The target is the ribonuclease VapC from a Chloroflexota bacterium, possibly just one domain of the protein.

Target sequence: MLFVDTGALFALMVRDDANHPDAVRAEAEVRNRGEQVWTIDPVLTELWLLLRREIGVIRSDVLVAGVLDRGVRREALEDQDFTRAWQLGRQWADQNFSLTDRQAFAVLERTRRQRAWSYDNDFAVIRLGPGRDRALDLVR

The starting design is a 71-residue minibinder: MSEEDKALIRELAEKYKASGFTDEDKLDEFFDAANEIYDRYLIEEGDPEAAKEVMEVVDAQIIKLPFFSNN

Folding the sequences together gives this model.
Amino acid sequence: MLFVDTGALFALMVRDDANHPDAVRAEAEVRNRGEQVWTIDPVLTELWLLLRREIGVIRSDVLVAGVLDRGVRREALEDQDFTRAWQLGRQWADQNFSLTDRQAFAVLERTRRQRAWSYDNDFAVIRLGPGRDRALDLVR
Amino acid sequence: MSEEDKALIRELAEKYKASGFTDEDKLDEFFDAANEIYDRYLIEEGDPEAAKEVMEVVDAQIIKLPFFSNN
Repeated sequence: MLFVDTGALFALMVRDDANHPDAVRAEAEVRNRGEQVWTIDPVLTELWLLLRREIGVIRSDVLVAGVLDRGVRREALEDQDFTRAWQLGRQWADQNFSLTDRQAFAVLERTRRQRAWSYDNDFAVIRLGPGRDRALDLVR
Repeated sequence: MSEEDKALIRELAEKYKASGFTDEDKLDEFFDAANEIYDRYLIEEGDPEAAKEVMEVVDAQIIKLPFFSNN
């Protein structure tokens, strides 16, 4: 199961983005593999806000709704995920992880999923589990 | 909103649909036209009800994205 972050979806959706060619390739590989893609509501909210500013209201509404219609799964956040996100911020105090990224890391940790599609260095740096020993398997 | 604006949105949506929801240039043309019509009503004409109607016409097209295919 492949987690997708805001930057990856934005790169796929915005043809002028520097990562757009890589995002198109990554989507084709994921589709060919038949891998289930998932995300969290903080990512979708962040994406929607970013798209409305960058590419207009109509396009942002259609793109976000269409991602869900295409079967990108929403993983529900649990109360424990938010608490864990705060703990991750303290454990990684030398990093500047966004609250969105911390929530993604908390859900990835709880679900024991390791595959992530992201261009953000935070996803390369994070180590999950009690020993901080599980790197993410990145799609880029 | 005008019948001419509705017809343009529908025409561009139909051109994109005719590609099997795969032609990104036609999808961009649809979005650009719809956004331009929306902004004209809302900002230039000060007509938020017509701008809202643009969104309703767009929704009625049932646009599918060219990525994350379910089939």

The site includes the target's helical stretch from Val57 to Arg70 and a neighboring, largely hydrophobic patch around Leu9, Leu12 and Trp117. Every structure and binding verdict here comes from computation, not experiment.

Each round is compared with the reference, the best design so far and initially the starting one. Substituted residues belong to the binder, and the partners they touch belong to the target.

## Round 1

What does Asp32Gly/Lys64Tyr/Phe68Tyr do? Asp32 grazes Arg59, Lys64 grazes Asp69 and Arg70, and Phe68 nestles among Leu9, Leu12, Val67, Val72 and Trp117.

Result: The variant is predicted to bind worse, with no reliable pose. A hydroxyl may suit the hydrophobic pocket poorly, and glycine may loosen helix 2.

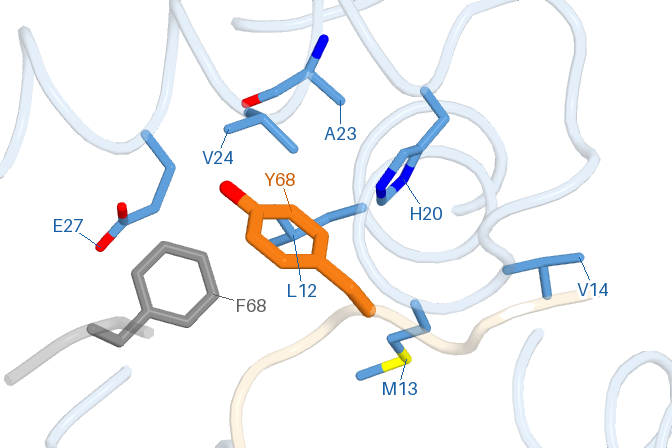
Phe68Tyr laid onto the reference pose near target Leu12, Met13 and Glu27, with the old side chain gray, the new one orange and target residues blue. The close-ups each come from a single predicted structure, whose polar contacts are dashed; the description keeps to bonds found in a majority of the models.

## Round 2

How does Asp25Glu/Asn35Asp/Met55Phe fare? Asp25 forms a salt bridge with Arg15, Asn35 hydrogen-bonds to the backbone of Ile55 and Ile58, and Met55 rests on Ile58.

Result: It is predicted to bind far better and becomes the reference. Asp35 hydrogen-bonds to the backbone of Val57, Ile58 and Arg59, while Phe55 covers Val57, Ile58 and Asp61. Glu25 only brushes Arg15, but binder Glu24 now reaches it. A carboxylate suited to backbone NH groups and a broader hydrophobic side chain may both contribute.

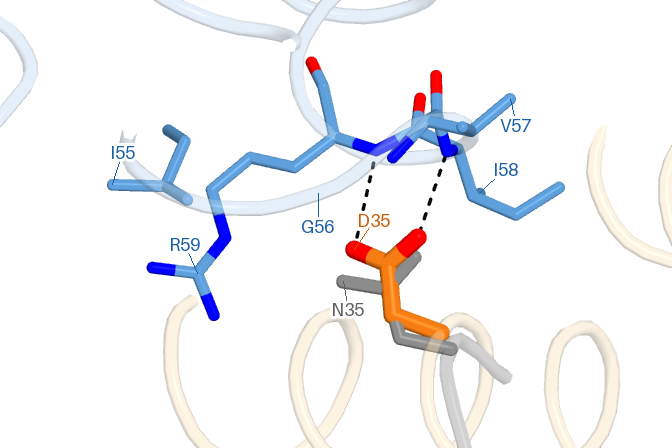
Asn35Asp beside target Ile55 through Arg59.

## Round 3

What follows from Glu24Asn/Asp28Gln/Leu65Ala? Glu24 touches Arg15 and His20, Asp28 forms salt bridges with Arg15 and Arg59, and Leu65 lies against Leu63, Gly66 and Val67.

Result: The set is computed to be very unfavorable, and its placement is uncertain. Losing both charge pairing and hydrophobic bulk is a plausible cause.

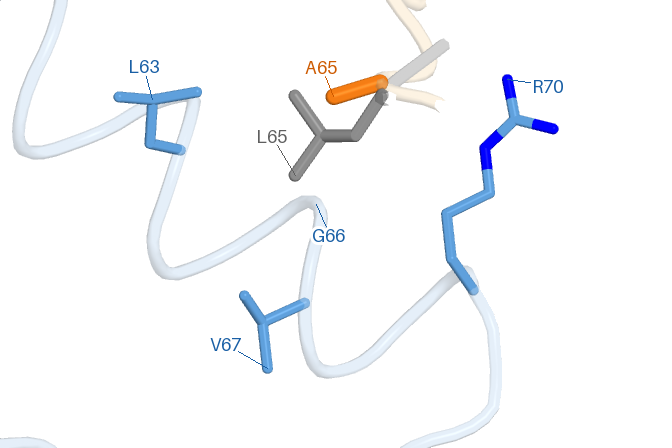
Leu65Ala near target Leu63, Gly66, Val67 and Arg70.

## Round 4

What about Glu24Gln/Phe31His/Leu65Tyr? Glu24 meets Arg15 and His20, Phe31 leans on Arg59, Val62 and Leu63, and Leu65 covers Leu63, Gly66 and Val67.

Result: This variant scores far below the reference and finds no dependable pose. More polar side chains at 31 and 65 probably match these nonpolar surfaces less well.

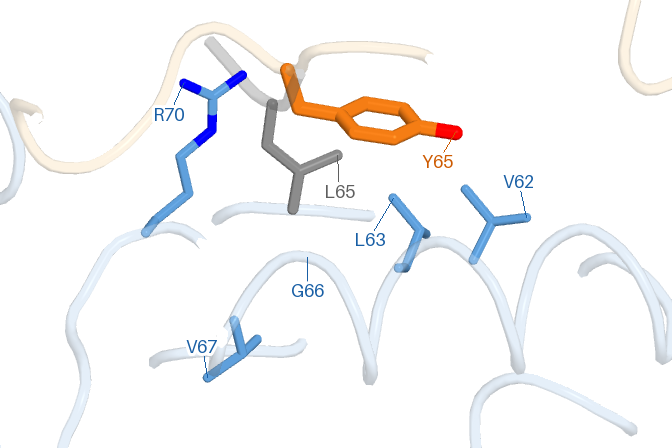
Leu65Tyr near target Val62, Leu63, Val67 and Arg70.

## Round 5

How does Glu24Leu/Phe67Leu/Ser69Ala compare? Glu24 contacts Arg15 and His20, Phe67 sits on Leu12 and Glu27, and Ser69 touches Arg70.

Result: The substitutions are predicted to weaken binding. Leu67 keeps Leu12 and gains a backbone hydrogen bond to Arg70, but loses Glu27. Leu24 and Ala69 merely skim their partners, and binder Leu65 loses Val67, so thinner packing may be responsible.

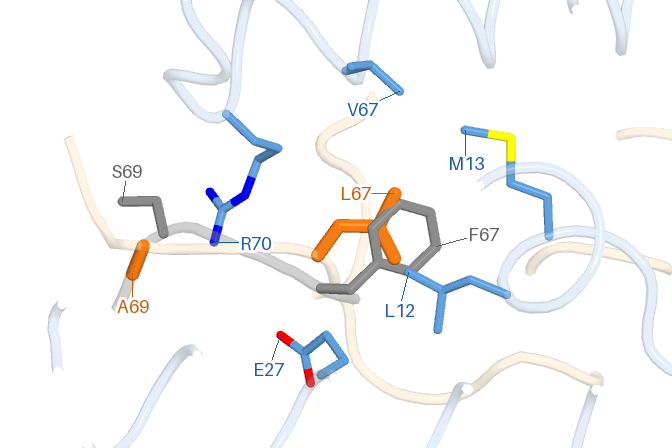
Phe67Leu/Ser69Ala near target Leu12, Glu27 and Arg70.

## Round 6

What happens with Asp28Gln/Asp35Tyr/Phe67His? Asp28 pairs with Arg15 and Arg59, Asp35 holds the backbone from Val57 to Arg59, and Phe67 meets Leu12 and Glu27.

Result: The design is predicted to bind much worse, without a trustworthy pose. Glutamine cannot form salt bridges, and tyrosine is unlikely to reproduce aspartate's compact hydrogen bonding.

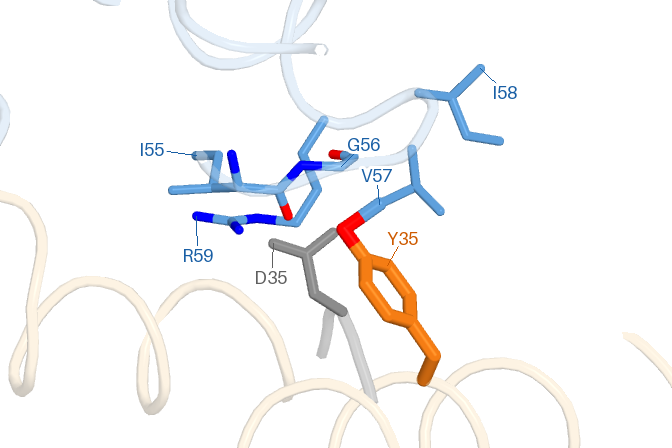
Asp35Tyr beside target Ile55 through Arg59.

## Round 7

Where does Phe55Tyr/Phe67Arg/Phe68Gly lead? Phe55 covers Val57, Ile58 and Asp61, Phe67 touches Leu12 and Glu27, and Phe68 fills the pocket by Trp117.

Result: The combination is predicted to be strongly deleterious, leaving the pose unresolved. Glycine would presumably empty the pocket, while arginine puts a charge beside Leu12.

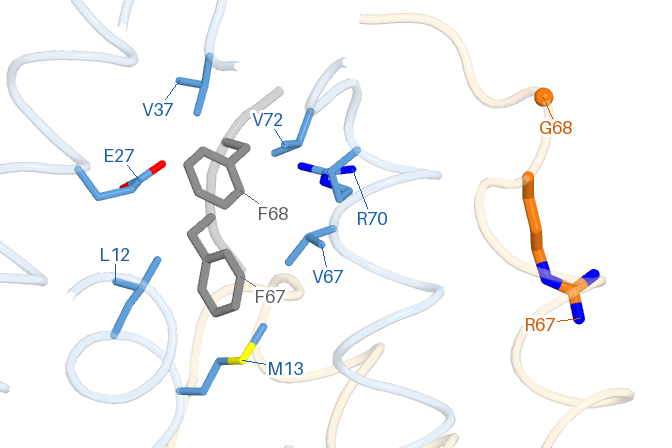
Phe67Arg/Phe68Gly laid onto the reference pose near target Leu12, Glu27, Val67 and Val72.

## Round 8

What is the effect of Glu25Gln/Phe31Tyr/Asp32Glu? Glu25 brushes Arg15, Phe31 contacts Arg59, Val62 and Leu63, and Asp32 now forms a salt bridge with Arg59.

Result: Though chemically modest, the changes are computed to be highly unfavorable, and no convincing pose emerges. There may be little room near Arg59 for an added hydroxyl or a longer acid.

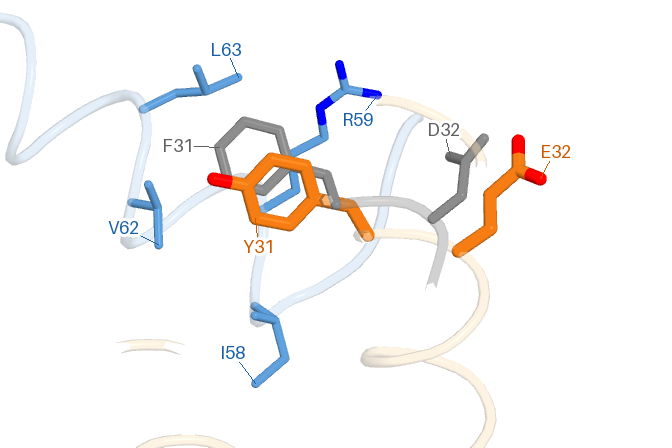
Phe31Tyr/Asp32Glu near target Ile58, Arg59, Val62 and Leu63.

## Round 9

How does Phe55Lys/Lys64Tyr/Asn71Glu perform? Phe55 lies across Val57, Ile58 and Asp61, while Lys64 and Asn71 only graze Arg70.

Result: It scores below the reference. Tyr64 settles against Arg70, but Glu71 finds no lasting partner and Lys55 hardly engages the target, even acidic Asp61. Binder Val54 also loses Ile58, suggesting that reduced hydrophobic cover is the cost.

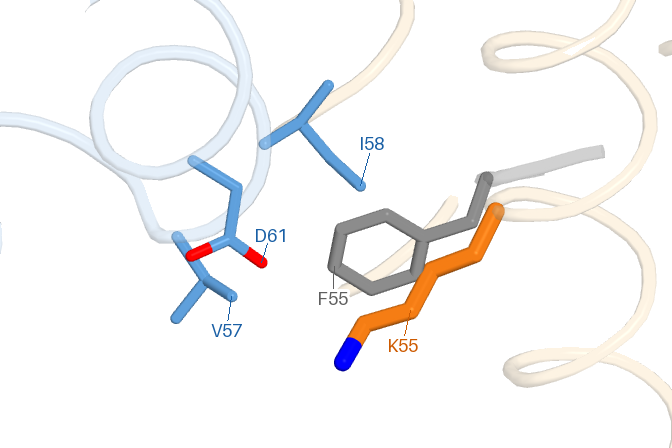
Phe55Lys near target Val57, Ile58 and Asp61.

## Round 10

What comes of Glu24Leu/Asp35Glu/Phe55Met? Glu24 touches Arg15 and His20, Asp35 bonds to the backbone from Val57 to Arg59, and Phe55 spans Val57, Ile58 and Asp61.

Result: This design is predicted to bind worse. Glu35 preserves the backbone hydrogen bonds, but Leu24 loses His20, Met55 misses Val57, and binder Val54 leaves Ile58. Those losses may matter more than the acid's length.

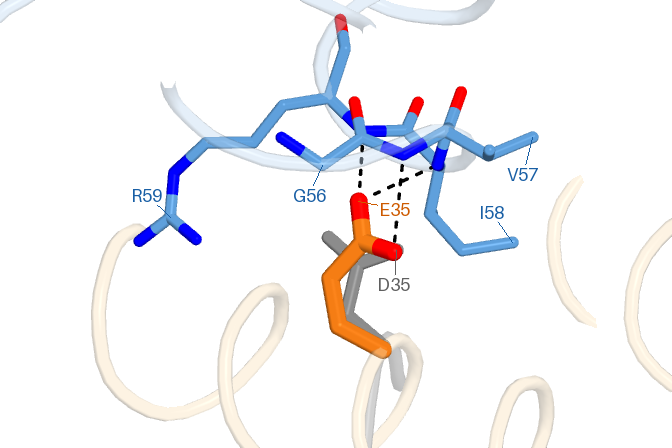
Asp35Glu beside target Gly56 through Arg59.

## Round 11

What does Tyr38Phe/Glu45Asn/Phe55Tyr change? Tyr38 and Phe55 both rest on Val57 and Ile58, Phe55 also meets Asp61, and Glu45 has no persistent partner.

Result: The set is predicted to weaken binding greatly. Phe38 keeps the same partners, Asn45 stays clear of the target, and Tyr55 trades Val57 for a hydrogen bond to Asp61. That trade may be poor, but the contacts hardly explain so large a drop.

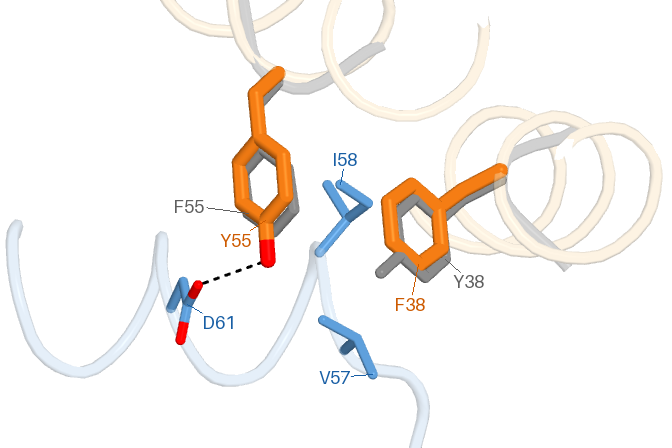
Tyr38Phe/Phe55Tyr near target Val57, Ile58 and Asp61.

## Round 12

How does Leu65Ser/Phe67Leu/Asn71Arg turn out? Leu65 covers Leu63, Gly66 and Val67, Phe67 meets Leu12 and Glu27, and Asn71 skims Arg70.

Result: It is computed to be unfavorable. Ser65 retains only a backbone hydrogen bond to Arg70, Leu67 exchanges Glu27 for Met13, and Arg71 brings positive charge close to Arg70. Lost packing and repulsion probably both count.

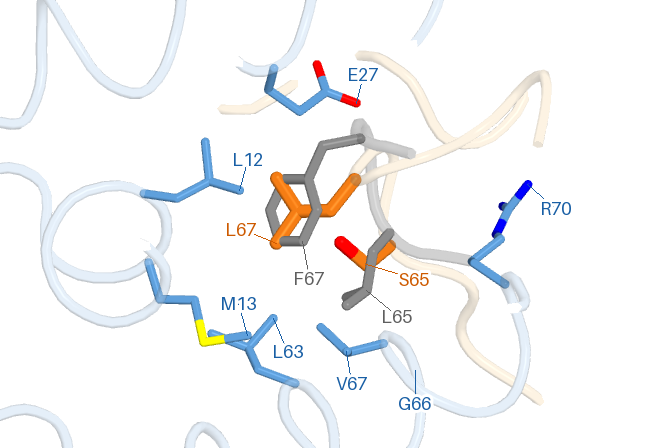
Leu65Ser/Phe67Leu near target Leu12, Met13, Leu63 and Val67.

## Round 13

What about Glu25Asp/Tyr38Leu/Phe68Leu? Glu25 grazes Arg15, Tyr38 lies on Val57 and Ile58, and Phe68 reaches Leu9, Leu12, Val37, Val67, Val72 and Trp117.

Result: The variant scores far below the reference. Asp25 restores the salt bridge to Arg15, but Leu38 loses Val57, and Leu68 keeps only Leu12 among those hydrophobic partners. Leucine seems too small to replace the rings.

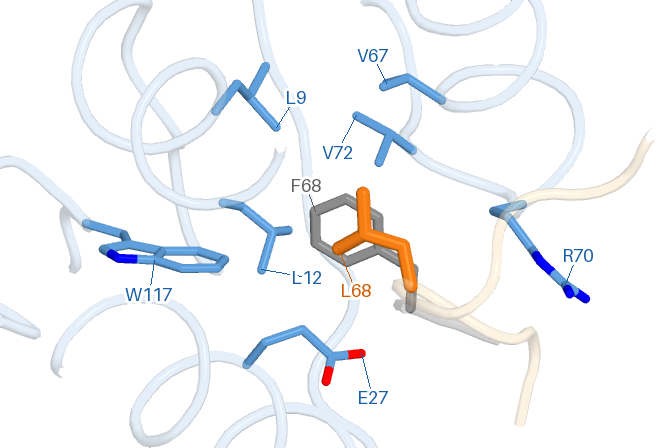
Phe68Leu near target Leu9, Leu12, Val67, Val72 and Trp117.

## Round 14

What follows from Ile62Lys/Phe67Met/Ser69Ala? Ile62 has no lasting target contact, Phe67 sits on Leu12 and Glu27, and Ser69 touches Arg70.

Result: The substitutions are predicted to strengthen binding greatly, and this design becomes the reference. Met67 keeps Leu12 and Glu27 and adds Met13 and Val67, while Lys62 stays off the target and Ala69 makes only glancing contact. Methionine's flexible chain likely fits this patch better, though its effect is not isolated.

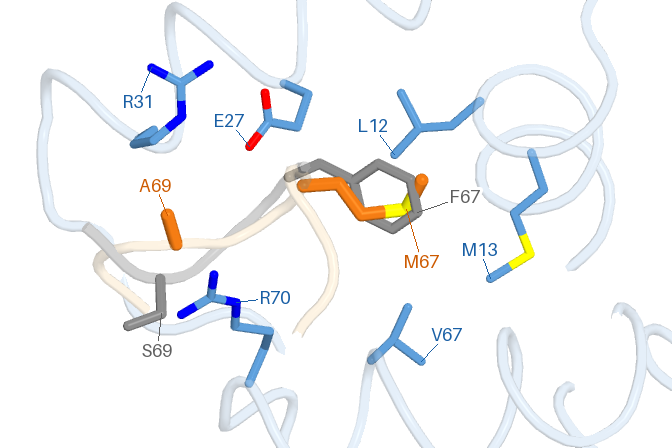
Phe67Met/Ser69Ala near target Leu12, Met13, Glu27 and Val67.

## Round 15

How does Phe55Tyr/Met67Gln/Asn70Asp fare? Phe55 spans Val57, Ile58 and Asp61, Met67 contacts Leu12, Met13, Glu27 and Val67, and Asn70 leans on Arg31.

Result: It is predicted to bind far worse. Tyr55 again gives up Val57 while bonding to Asp61, Gln67 holds only Leu12, with a hydrogen bond to its backbone, and Asp70 loses Arg31. The new polar bonds apparently fail to repay the lost packing.

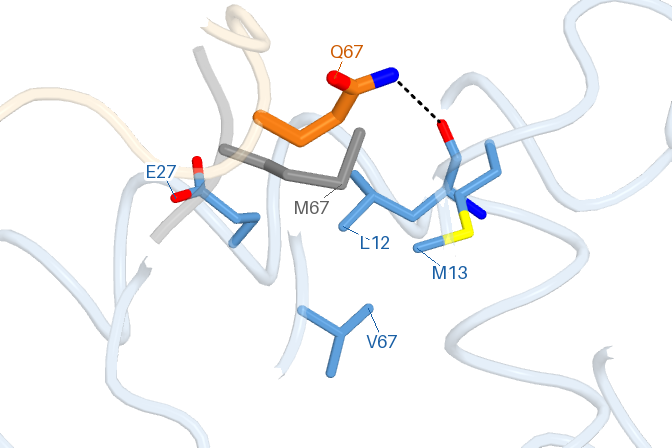
Met67Gln near target Leu12, Met13, Glu27 and Val67.

## Round 16

What happens with Ala34Ile/Met67Ala/Asn71Asp? Ala34 touches Ile58, Met67 covers the Leu12 patch, and Asn71 now hydrogen-bonds to the backbone of Val37 and Gly71.

Result: The trio is predicted to be severely deleterious, with no credible pose. Isoleucine may crowd Ile58, alanine offers little packing, and aspartate lacks asparagine's hydrogen-bond donor.

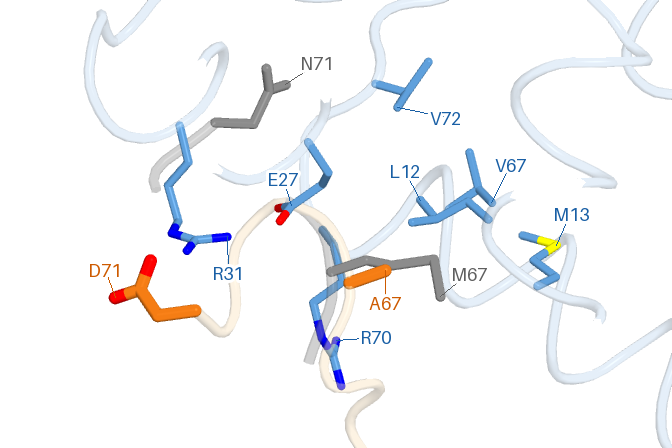
Met67Ala/Asn71Asp near target Leu12, Met13, Arg31 and Val72.

## Round 17

Where does Phe31Tyr/Ala34Tyr/Met67His lead? Phe31 rests on Arg59 and Val62, Ala34 on Ile58, and Met67 on Leu12, Met13, Glu27 and Val67.

Result: This design scores well below the reference, and its pose is doubtful. The tyrosines may overcrowd helix 2's contact face, and histidine is a rigid, polar replacement for methionine.

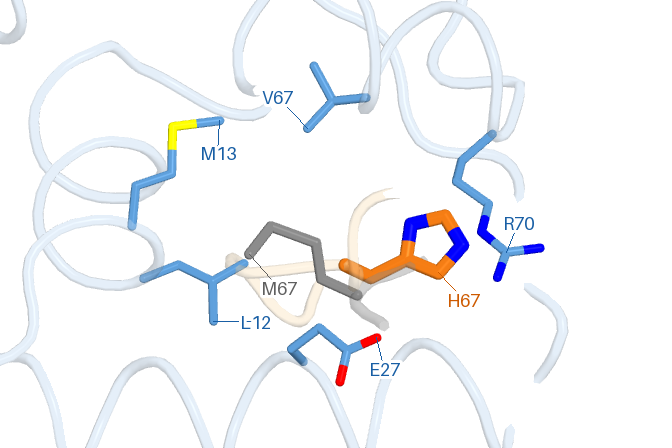
Met67His laid onto the reference pose near target Leu12, Met13, Glu27 and Val67.

## Round 18

What does Phe21Val/Asp35Asn/Leu65Tyr do? Phe21 brushes Arg70, Asp35 bonds to the backbone from Val57 to Arg59, and Leu65 covers Leu63, Gly66 and Val67.

Result: The combination is computed to be very unfavorable. Val21 has no stable partner, Asn35 bonds to Ile55 in place of Arg59, and Tyr65 gains Met13 but loses Gly66 and Val67. Binder Ala34 and Val54 both leave Ile58, suggesting a looser fit.

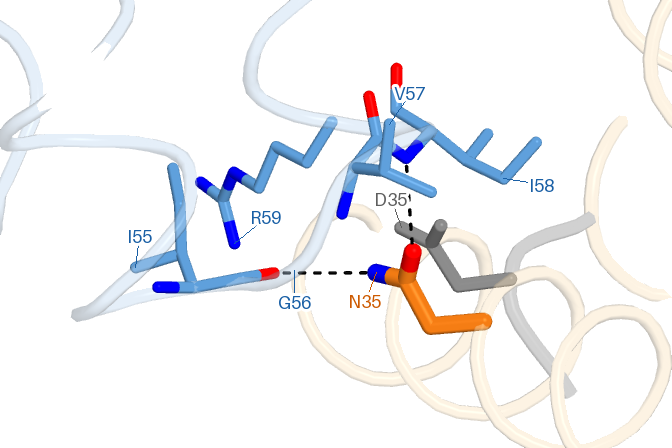
Asp35Asn beside target Ile55 through Arg59.

## What the target wants

The best design, from round 14, carries Asp25Glu/Asn35Asp/Met55Phe/Ile62Lys/Phe67Met/Ser69Ala. It is predicted to bind far better than the start, with a confidently modelled interface.

Final sequence: MSEEDKALIRELAEKYKASGFTDEEKLDEFFDAADEIYDRYLIEEGDPEAAKEVFEVVDAQKIKLPMFANN

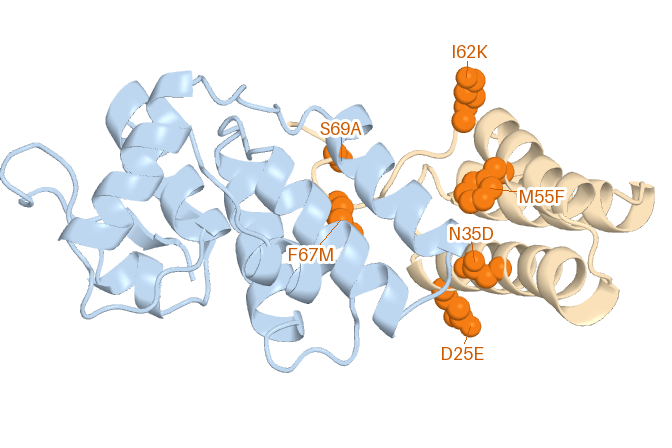
The final complex, with the target pale blue, the binder pale orange and side chains that differ from the start as orange spheres.

Because substitutions always come in groups, preferences at single positions are inferences. On the binder's helices, the predictions favor Asp35 against the target backbone from Val57 to Arg59, and acids at 24 and 28 facing target Arg15, with Asp28 also pairing with Arg59. They favor hydrophobic cover of target Val57, Ile58 and Val62, supplied by Phe31, a small Ala34, Tyr38 and Phe55.

In the binder's tail, they favor Leu65 on target Leu63 and Val67, flexible Met67 on Leu12 and Met13, Phe68 in the pocket by Trp117, and Asn71 bonding to the target backbone.

The predictions argue against neutralizing Asp28 or Asp35, enlarging Ala34, shrinking Phe68, or placing positive charge at 71 near target Arg70. They also disfavor polar groups at binder positions 31, 55, 65, 67 and 68, even a tyrosine hydroxyl.